# Varying a minibinder against a DUF4262 protein

The target is a DUF4262 domain-containing protein from Actinomycetota.

Target sequence: MLSPQEEAWLDQEDAHTAEIIRQHGVYIQSVGGDPSTKEAPFAYTVGLFGTHHPELAIVGLSTGNAGAVLNDVAARVRAGEVLVAGMVLGFGTDWPHRVLVEDVPNPGEIAFAANRYYQRPNEASVPLLQLTYDDRDGRFPTDDGYSNPDWVQPRPGDWRG

Starting binder: MARIRVYINIDGDKVYYSYALISEDGREILVTPEIPADDPNFPEKFRKALEDLLKEARERYGL

Backbone model:
């Protein structure tokens, strides 16, 4: 049984999330990183599962950039695009990177706010796709010559919330 | 070991911070109320939110 203080904290978070989804189509949960411990910042959407699409995550970008990319791609999904693993998305002149869409094998260890919002236990998590960005030379982590350290943008399955 | 994360929410020009307590088995136990970054008492409120989270963790969950 939740305490009154716990209920107030969770109720306030849920109400804010619902209002943002109503106003903007998705809520973005951002989580700060810690360079001193090589923990990358990350962010993920809440709101796409209700439209029969996986939520989206990105790890390794600043909060502002992650939010911009997630909002852009989520808008494409809300307009009817269906993302599947293996797709590569570009952003024209707005952003010089591309993203590779990848399956996330452990969504229940990451998408806590989405699972709370949709009342899903971690074991039956909403599905999650990672948007994996390329390096300055246009290479993804799975390509020969990828230049960023592993901790900067960890692979699906190798990180958790 | 249980861990604490800092949640950051940006809604237009407004930025909000909160804490989350994550259990050892990867479950989100508690999330504190959001605090606007431009709140005139932000440092005090942010410190108190962490103190309240740690107190609740200890009292309710034995952490």
């Amino acid at each position: 049984m939740l305490s009154p203080q716990e209920e107030a904290w969770l109720d306030q978070e849920d109400a804010h999330t619902a209002e943002i989804i109503r106003q903007h189509g998705v809520y973005i949960q951002s989580v700060g990183g810690d360079p001193s411990t090589k923990e990358a910042p990350f962010a993920y959407t809440v709101g796409l599962f209700g439209t029969h699409h996986p939520e989206l995550a990105i790890v390794g970008l600043s909060t502002g950039n992650a939010g911009a990319v997630l909002n852009d791609v989520a808008a494409r999904v809300r307009a009817g695009e269906v993302l599947v693993a293996g797709m590569v998305l570009g952003f024209g002149t707005d952003w010089p990177h591309r993203v590779l869409v990848e399956d996330v094998p452990n969504p229940g260890e990451i998408a806590f706010a989405a699972n709370r919002y949709y009342q899903r236990p971690n074991e039956a998590s909403v599905p999650l796709l990672q948007l994996t960005y390329d390096d300055r030379d246009g290479r993804f982590p799975t390509d020969d010559g990828y230049s960023n350290p592993d901790w900067v943008q960890p692979r699906p399955g190798d990180w958790r919330g | 070991m249980a861990r604490i994360r800092v949640y950051i929410n940006i809604d237009g020009d407004k930025v909000y911070y909160s804490y989350a307590l994550i259990s050892e088995d990867g479950r989100e136990i508690l999330v504190t109320p959001e605090i606007p970054a431009d709140d005139p008492n932000f440092p005090e409120k942010f410190r108190k939110a962490l103190e309240d989270l740690l107190k609740e963790a200890r009292e309710r969950y034995g952490l």

However plausible they look, all the structures and binding effects here are computed predictions, not measurements.

## 1. Y7T

Y7T is predicted to destabilize the complex greatly compared with the starting design, our first reference. Y7 sits on the binder's first strand and rests against target Q29 and V31. With threonine there, the binder has no reliable placement, probably because the short side chain cannot cover the surface that the ring does.

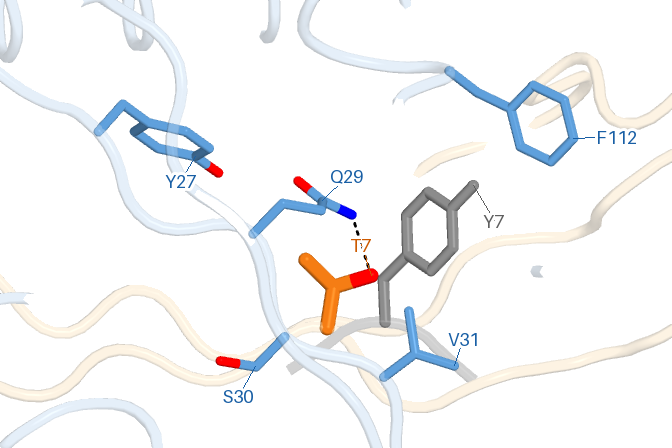
Y7T near target Y27, Q29, S30, V31 and F112, with the old side chain in gray, the new one in orange and target residues in blue. Each close-up shows one of several predicted models, with close polar atoms joined by dashes; a bond that most other predictions lack is treated as absent in the text.

## 2. P33I

Modelling P33I suggests much poorer binding. P33, in a binder loop, lies against target W9, and the isoleucine variant finds no convincing bound arrangement. Proline both restrains a backbone and stacks well on aromatic rings, so either property could be what is missed.

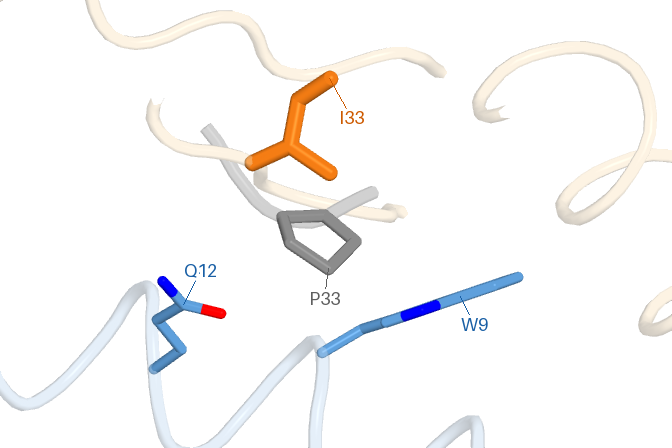
P33I near target W9 and Q12, with the variant laid onto the earlier design's pose.

## 3. R5Y

With R5Y, predicted binding deteriorates sharply versus the reference. R5, on the binder's first strand, leans on target V31 and hydrogen-bonds to the backbone of target G161. Tyrosine leaves the binder's position uncertain. Its rigid, neutral ring is presumably a poor substitute for arginine's flexible reach and charged tip.

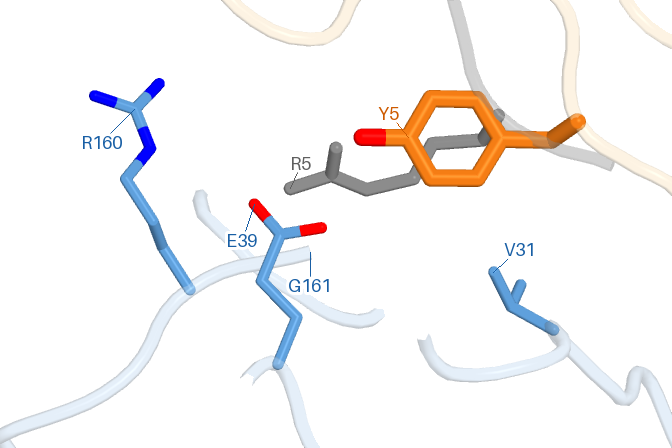
R5Y beside target V31, E39, R160 and G161.

## 4. I8Q

I8Q seems to hurt modelled binding. This first-strand position pairs backbone to backbone with target S30. Glutamine keeps that pairing and adds hydrogen bonds to target S30 and T63, but the binder's helix loses hydrogen bonds to target S3 and E6. The local gains may not repay those losses, or the cost of stripping water from a polar side chain.

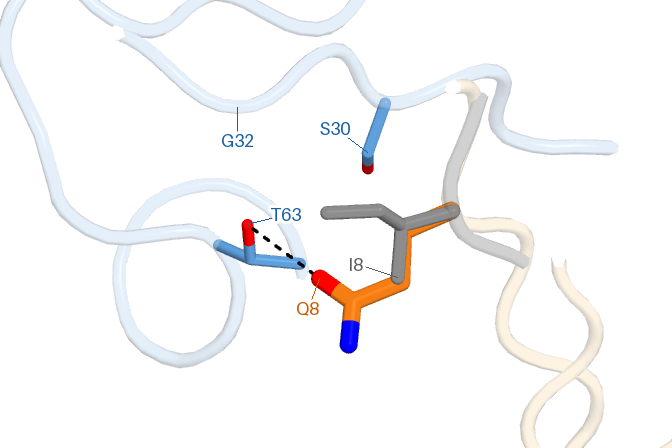
I8Q with target S30, G32 and T63.

## 5. D11Y

The predicted outcome of D11Y is a far more stable complex. Aspartate, on the binder's first strand, only grazes target I20 and H24, whereas tyrosine settles against target H16, I20 and Y27. A broad ring probably suits this aromatic and hydrophobic patch better than a small charged group. This variant becomes the reference.

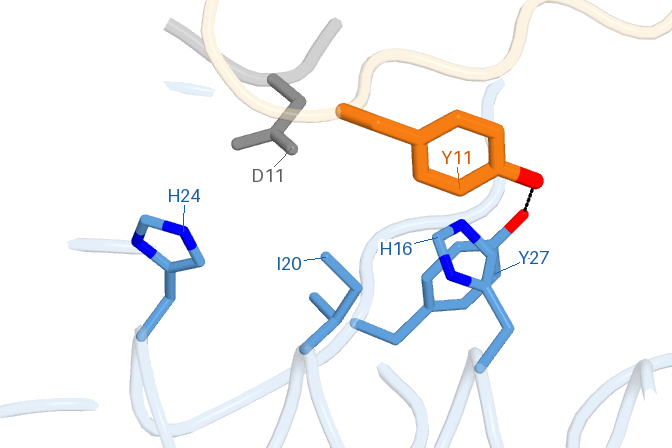
D11Y among target H16, I20, H24 and Y27.

## 6. R5S

The calculation for R5S points to much weaker binding. In the current reference, binder R5 touches target V31, forms a salt bridge with target E39 and hydrogen-bonds to the backbone of target R160. Serine retains only a faint contact with V31, apparently lacking the length and charge to do more.

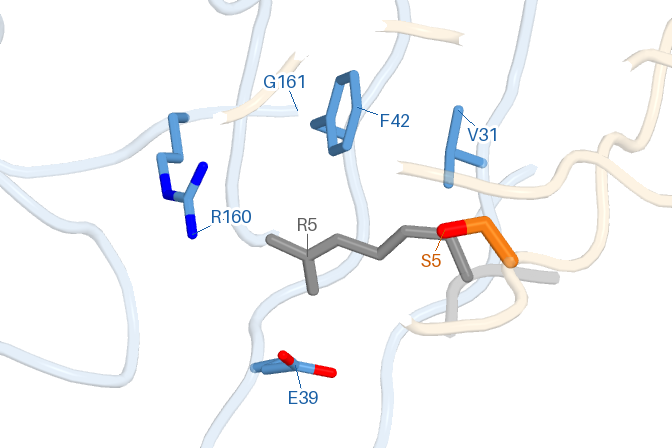
R5S near target V31, E39, F42, R160 and G161.

## 7. Y7K

Y7K drops predicted binding far below that of the reference. Where tyrosine covers target Q29 and V31, lysine yields no dependable complex. Lysine has the length that threonine lacks, so reach alone seems insufficient, and the flat aromatic face is likely what counts.

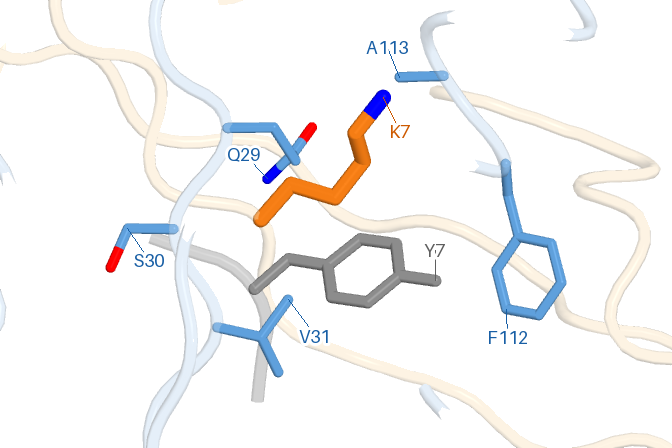
Y7K with target Q29, S30, V31, F112 and A113.

## 8. I22V

I22V appears to weaken computed binding. I22, on the binder's second strand, presses against target F112. Valine still meets F112 and also touches target G161, so the contacts alone do not explain the decline. The smaller side chain may simply fit less snugly.

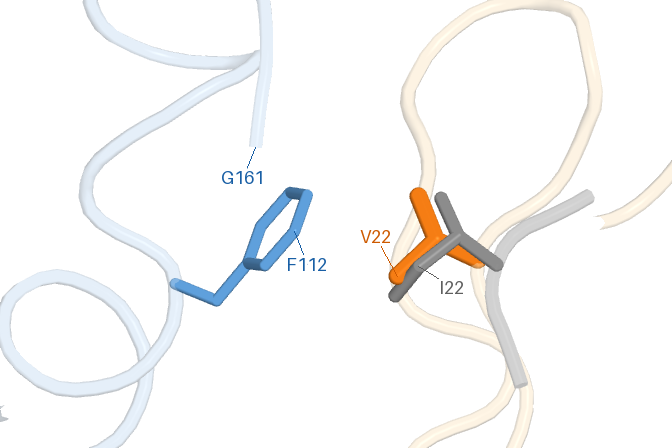
I22V beside target F112 and G161.

## 9. G26H, V31I and D52K

Together, G26H, V31I and D52K are expected to stabilize the complex. In a binder loop, G26 merely skims the target, while histidine lies against target E109 and R160. On the third strand, V31 has no lasting contact, while isoleucine reaches target W9. Helix position 52 has no steady partner just before or after the change.

Added packing is a reasonable explanation, though no single change can take the credit. All three carry forward into the new reference.

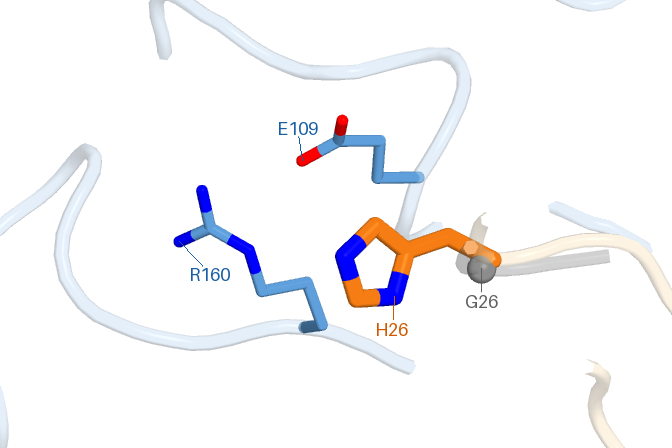
G26H with target E109 and R160.

## 10. V6I, N9S and E28R

Modelling V6I, N9S and E28R together suggests far poorer binding. On the binder's first strand, position 6 keeps its backbone bond to target G32, and serine at 9 keeps asparagine's hydrogen bond to target Q29 but loses the one to Y27. In the loop, E28R gives up a salt bridge with target R116 and packing against target F112. This variant alone cannot apportion the damage.

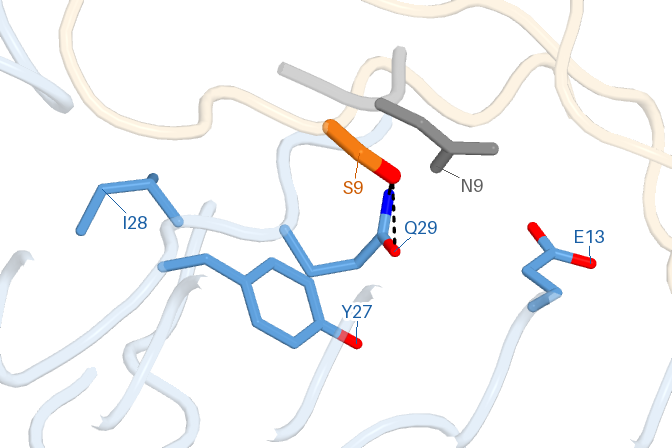
N9S near target E13, Y27, I28 and Q29.

## 11. E28R

With E28R alone, predicted binding deteriorates versus the reference. The contacts with target F112 and R116 vanish again, as might be expected when a positive side chain replaces the acidic partner of an arginine. The decline is smaller than in the previous variant, which implies that V6I, N9S or both add to the harm there.

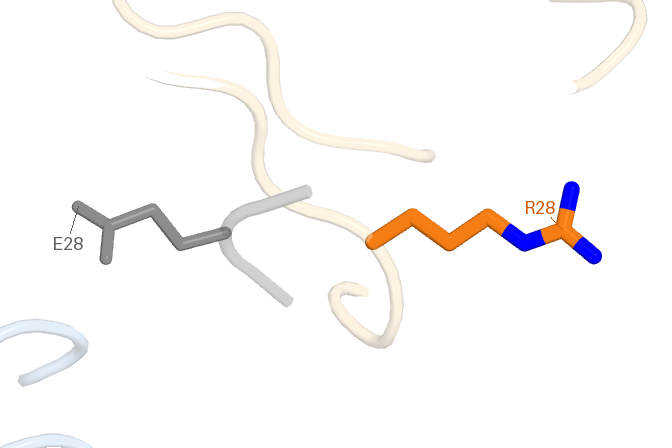
E28R, with the earlier binder laid onto the variant's pose and no target residues drawn.

## 12. R3L

R3L seems to help modelled binding. Arginine, early in the binder's first strand, hydrogen-bonds to the backbone of target G161, while leucine makes no lasting target contact. The benefit may therefore be indirect: although binder R5 loses some contacts, binder N9 now rests on target Y27, and binder I10 gains backbone pairing and packing with target I28. This variant becomes the reference.

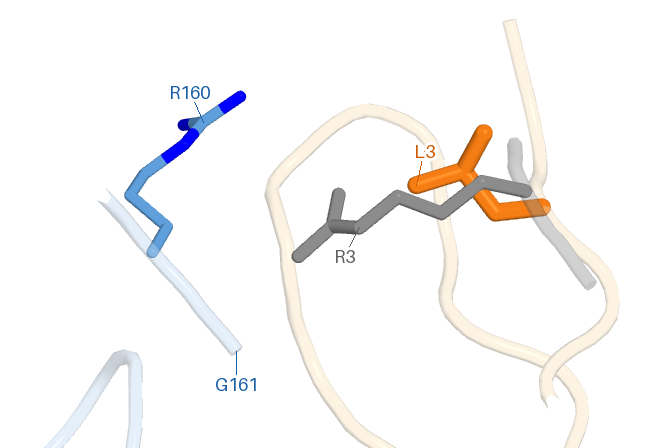
R3L near target R160 and G161.

## 13. V6A, Y11I and I22R

Combining V6A, Y11I and I22R strongly destabilizes the predicted complex. Binder position 6 only brushes target S30 and V31 either way. Isoleucine at 11 stays on target I20 but trades Y27 for H24, and arginine at 22 still meets target F112. Binder H26 also loses contacts with target E109, R160 and G161. Removing a ring and putting a charge at a hydrophobic contact are both plausible causes, but neither is isolated.

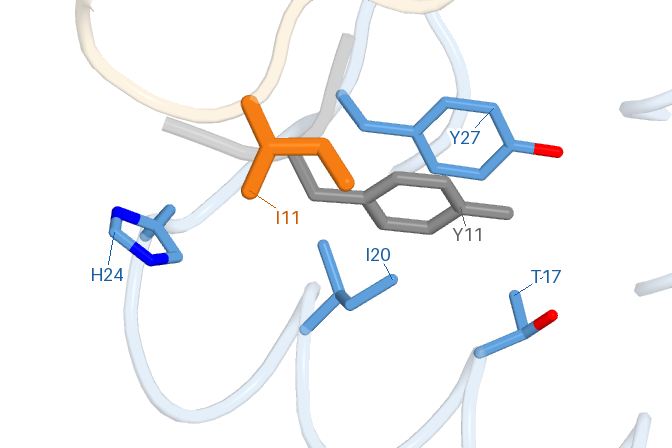
Y11I among target T17, I20, H24 and Y27.

## 14. I8Y

The calculation for I8Y suggests poorer binding. Tyrosine preserves the backbone pairing and packing with target S30 but loses isoleucine's contact with target T63. Since glutamine touches T63 and also falls short, this site probably prefers a compact, nonpolar side chain.

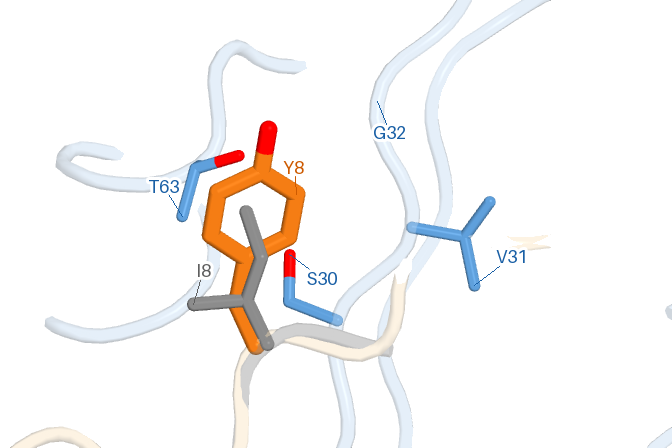
I8Y with target S30, V31, G32 and T63.

## 15. H26N

H26N lowers predicted binding relative to the reference. By now, the binder's H26 hydrogen-bonds to the backbones of target E109 and G161 and nestles against target E109, F112 and R160. Asparagine keeps only the bond to E109 and the packing on R160. The ring seems to supply both polar atoms and a broad surface, which a small amide only partly mimics.

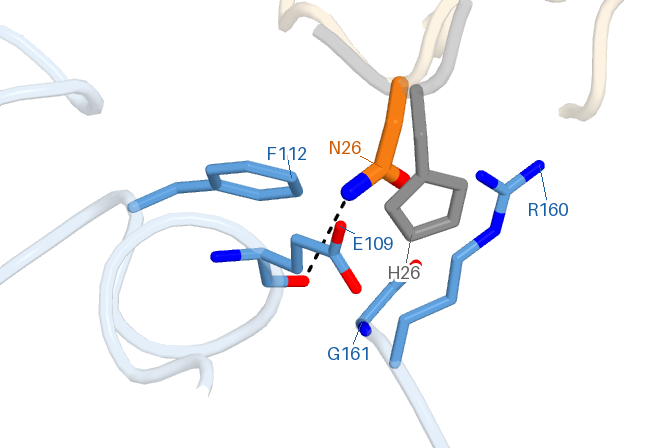
H26N among target E109, F112, R160 and G161.

## 16. R5E

R5E looks very damaging to computed binding. Binder R5 forms a salt bridge with target E39 and a hydrogen bond to the backbone of target G161, whereas the glutamate variant cannot be placed reliably. Repulsion from E39 may contribute, but neutral tyrosine and serine also fare badly, so losing arginine is probably harmful enough.

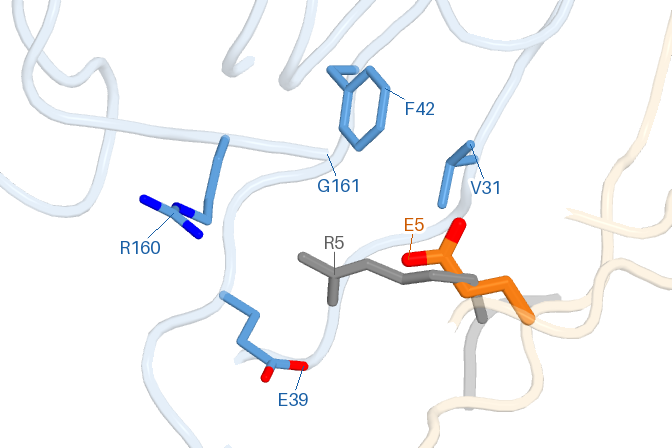
R5E near target V31, E39, F42, R160 and G161.

## 17. I10V

I10V is predicted to leave the complex far less stable. Binder I10 meets target I28 through both backbone pairing and side-chain packing, and with valine no trustworthy bound structure emerges. Looser packing could unsettle the paired strands, though the contacts do not explain so large an effect from removing one carbon.

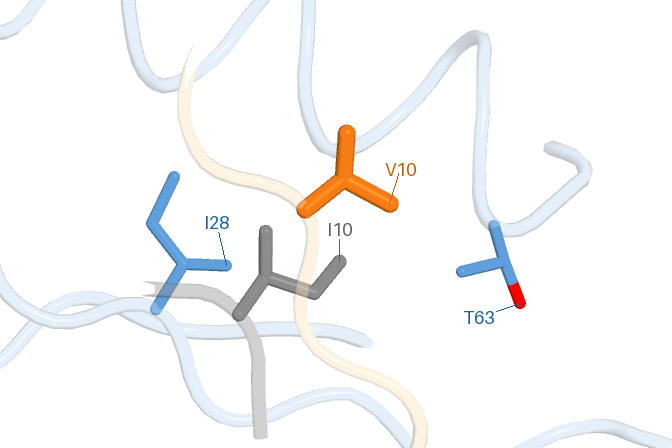
I10V beside target I28 and T63.

## 18. Y7V

Modelling Y7V indicates much poorer binding. Without the ring lying across target Q29 and V31, the binder again has no well-defined position. Valine is hydrophobic and favors strands, so this result strengthens the inference that the site needs a large, flat side chain.

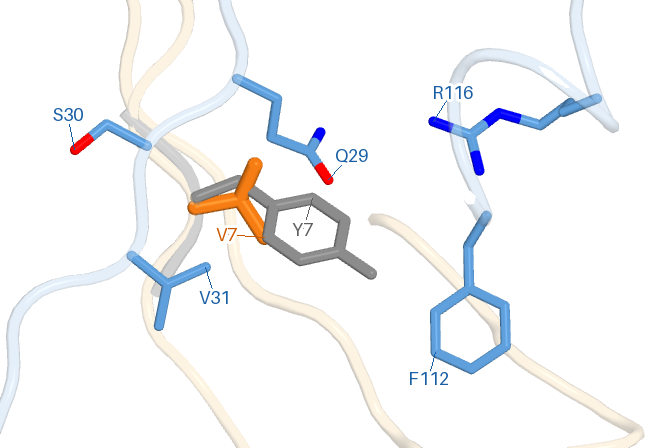
Y7V near target Q29, S30, V31, F112 and R116, with the variant laid onto the earlier design's pose.

## 19. I22W

With I22W, predicted binding falls steeply from the reference. Isoleucine sits against target F112, while tryptophan gives no credible docked arrangement, perhaps because it is too bulky. As the smaller valine also loses ground, the space appears closely matched to isoleucine.

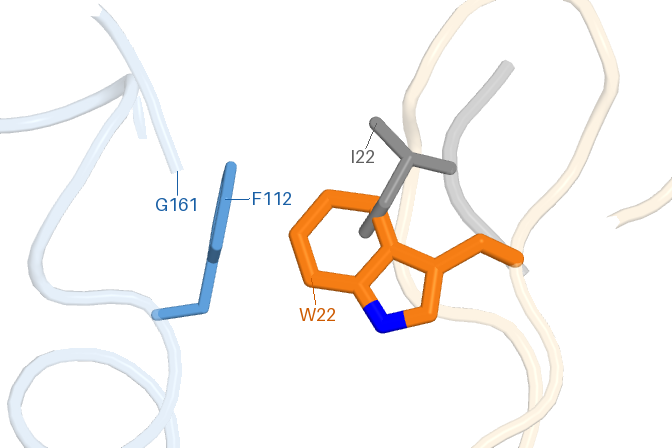
I22W beside target F112 and G161.

## What this target wants from a binder

The best design is variant 12, which carries R3L, D11Y, G26H, V31I and D52K. Its interface is modelled with confidence, and it is predicted to bind far better than the start.

Final binder: MALIRVYINIYGDKVYYSYALISEDHREILITPEIPADDPNFPEKFRKALEKLLKEARERYGL

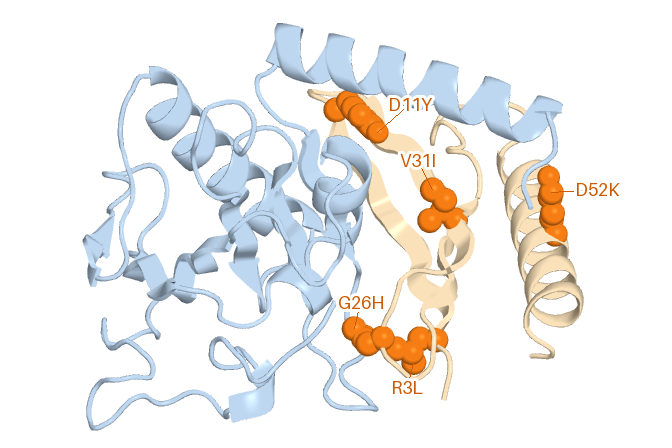
The whole final complex, with the target in pale blue, the binder in pale orange and side chains that differ from the start as orange spheres.

The predictions favor a first strand that pairs with the target's own strand at I28 and S30. Along it, they prefer arginine at binder position 5 for target E39 and G161, tyrosine at 7 over target Q29 and V31, isoleucines at 8 and 10, and tyrosine at 11 against target I20 and Y27. At position 3, leucine outranks arginine despite having no steady contact.

Elsewhere, they favor surrounding target F112 with binder I22, H26 and E28, the last also pairing with target R116, and keeping binder P33 on target W9. In the final model, binder I31 touches target L10 and R116, and binder K52 forms a salt bridge with target E6, though neither change is tested alone.

The predictions argue against reversing the charges at binder positions 5 and 28, removing the rings at 7, 26 and 33, putting a polar or bulky residue at 8, shortening 10, or resizing 22. Even a swap as mild as isoleucine to valine can cost a great deal of predicted binding on this surface.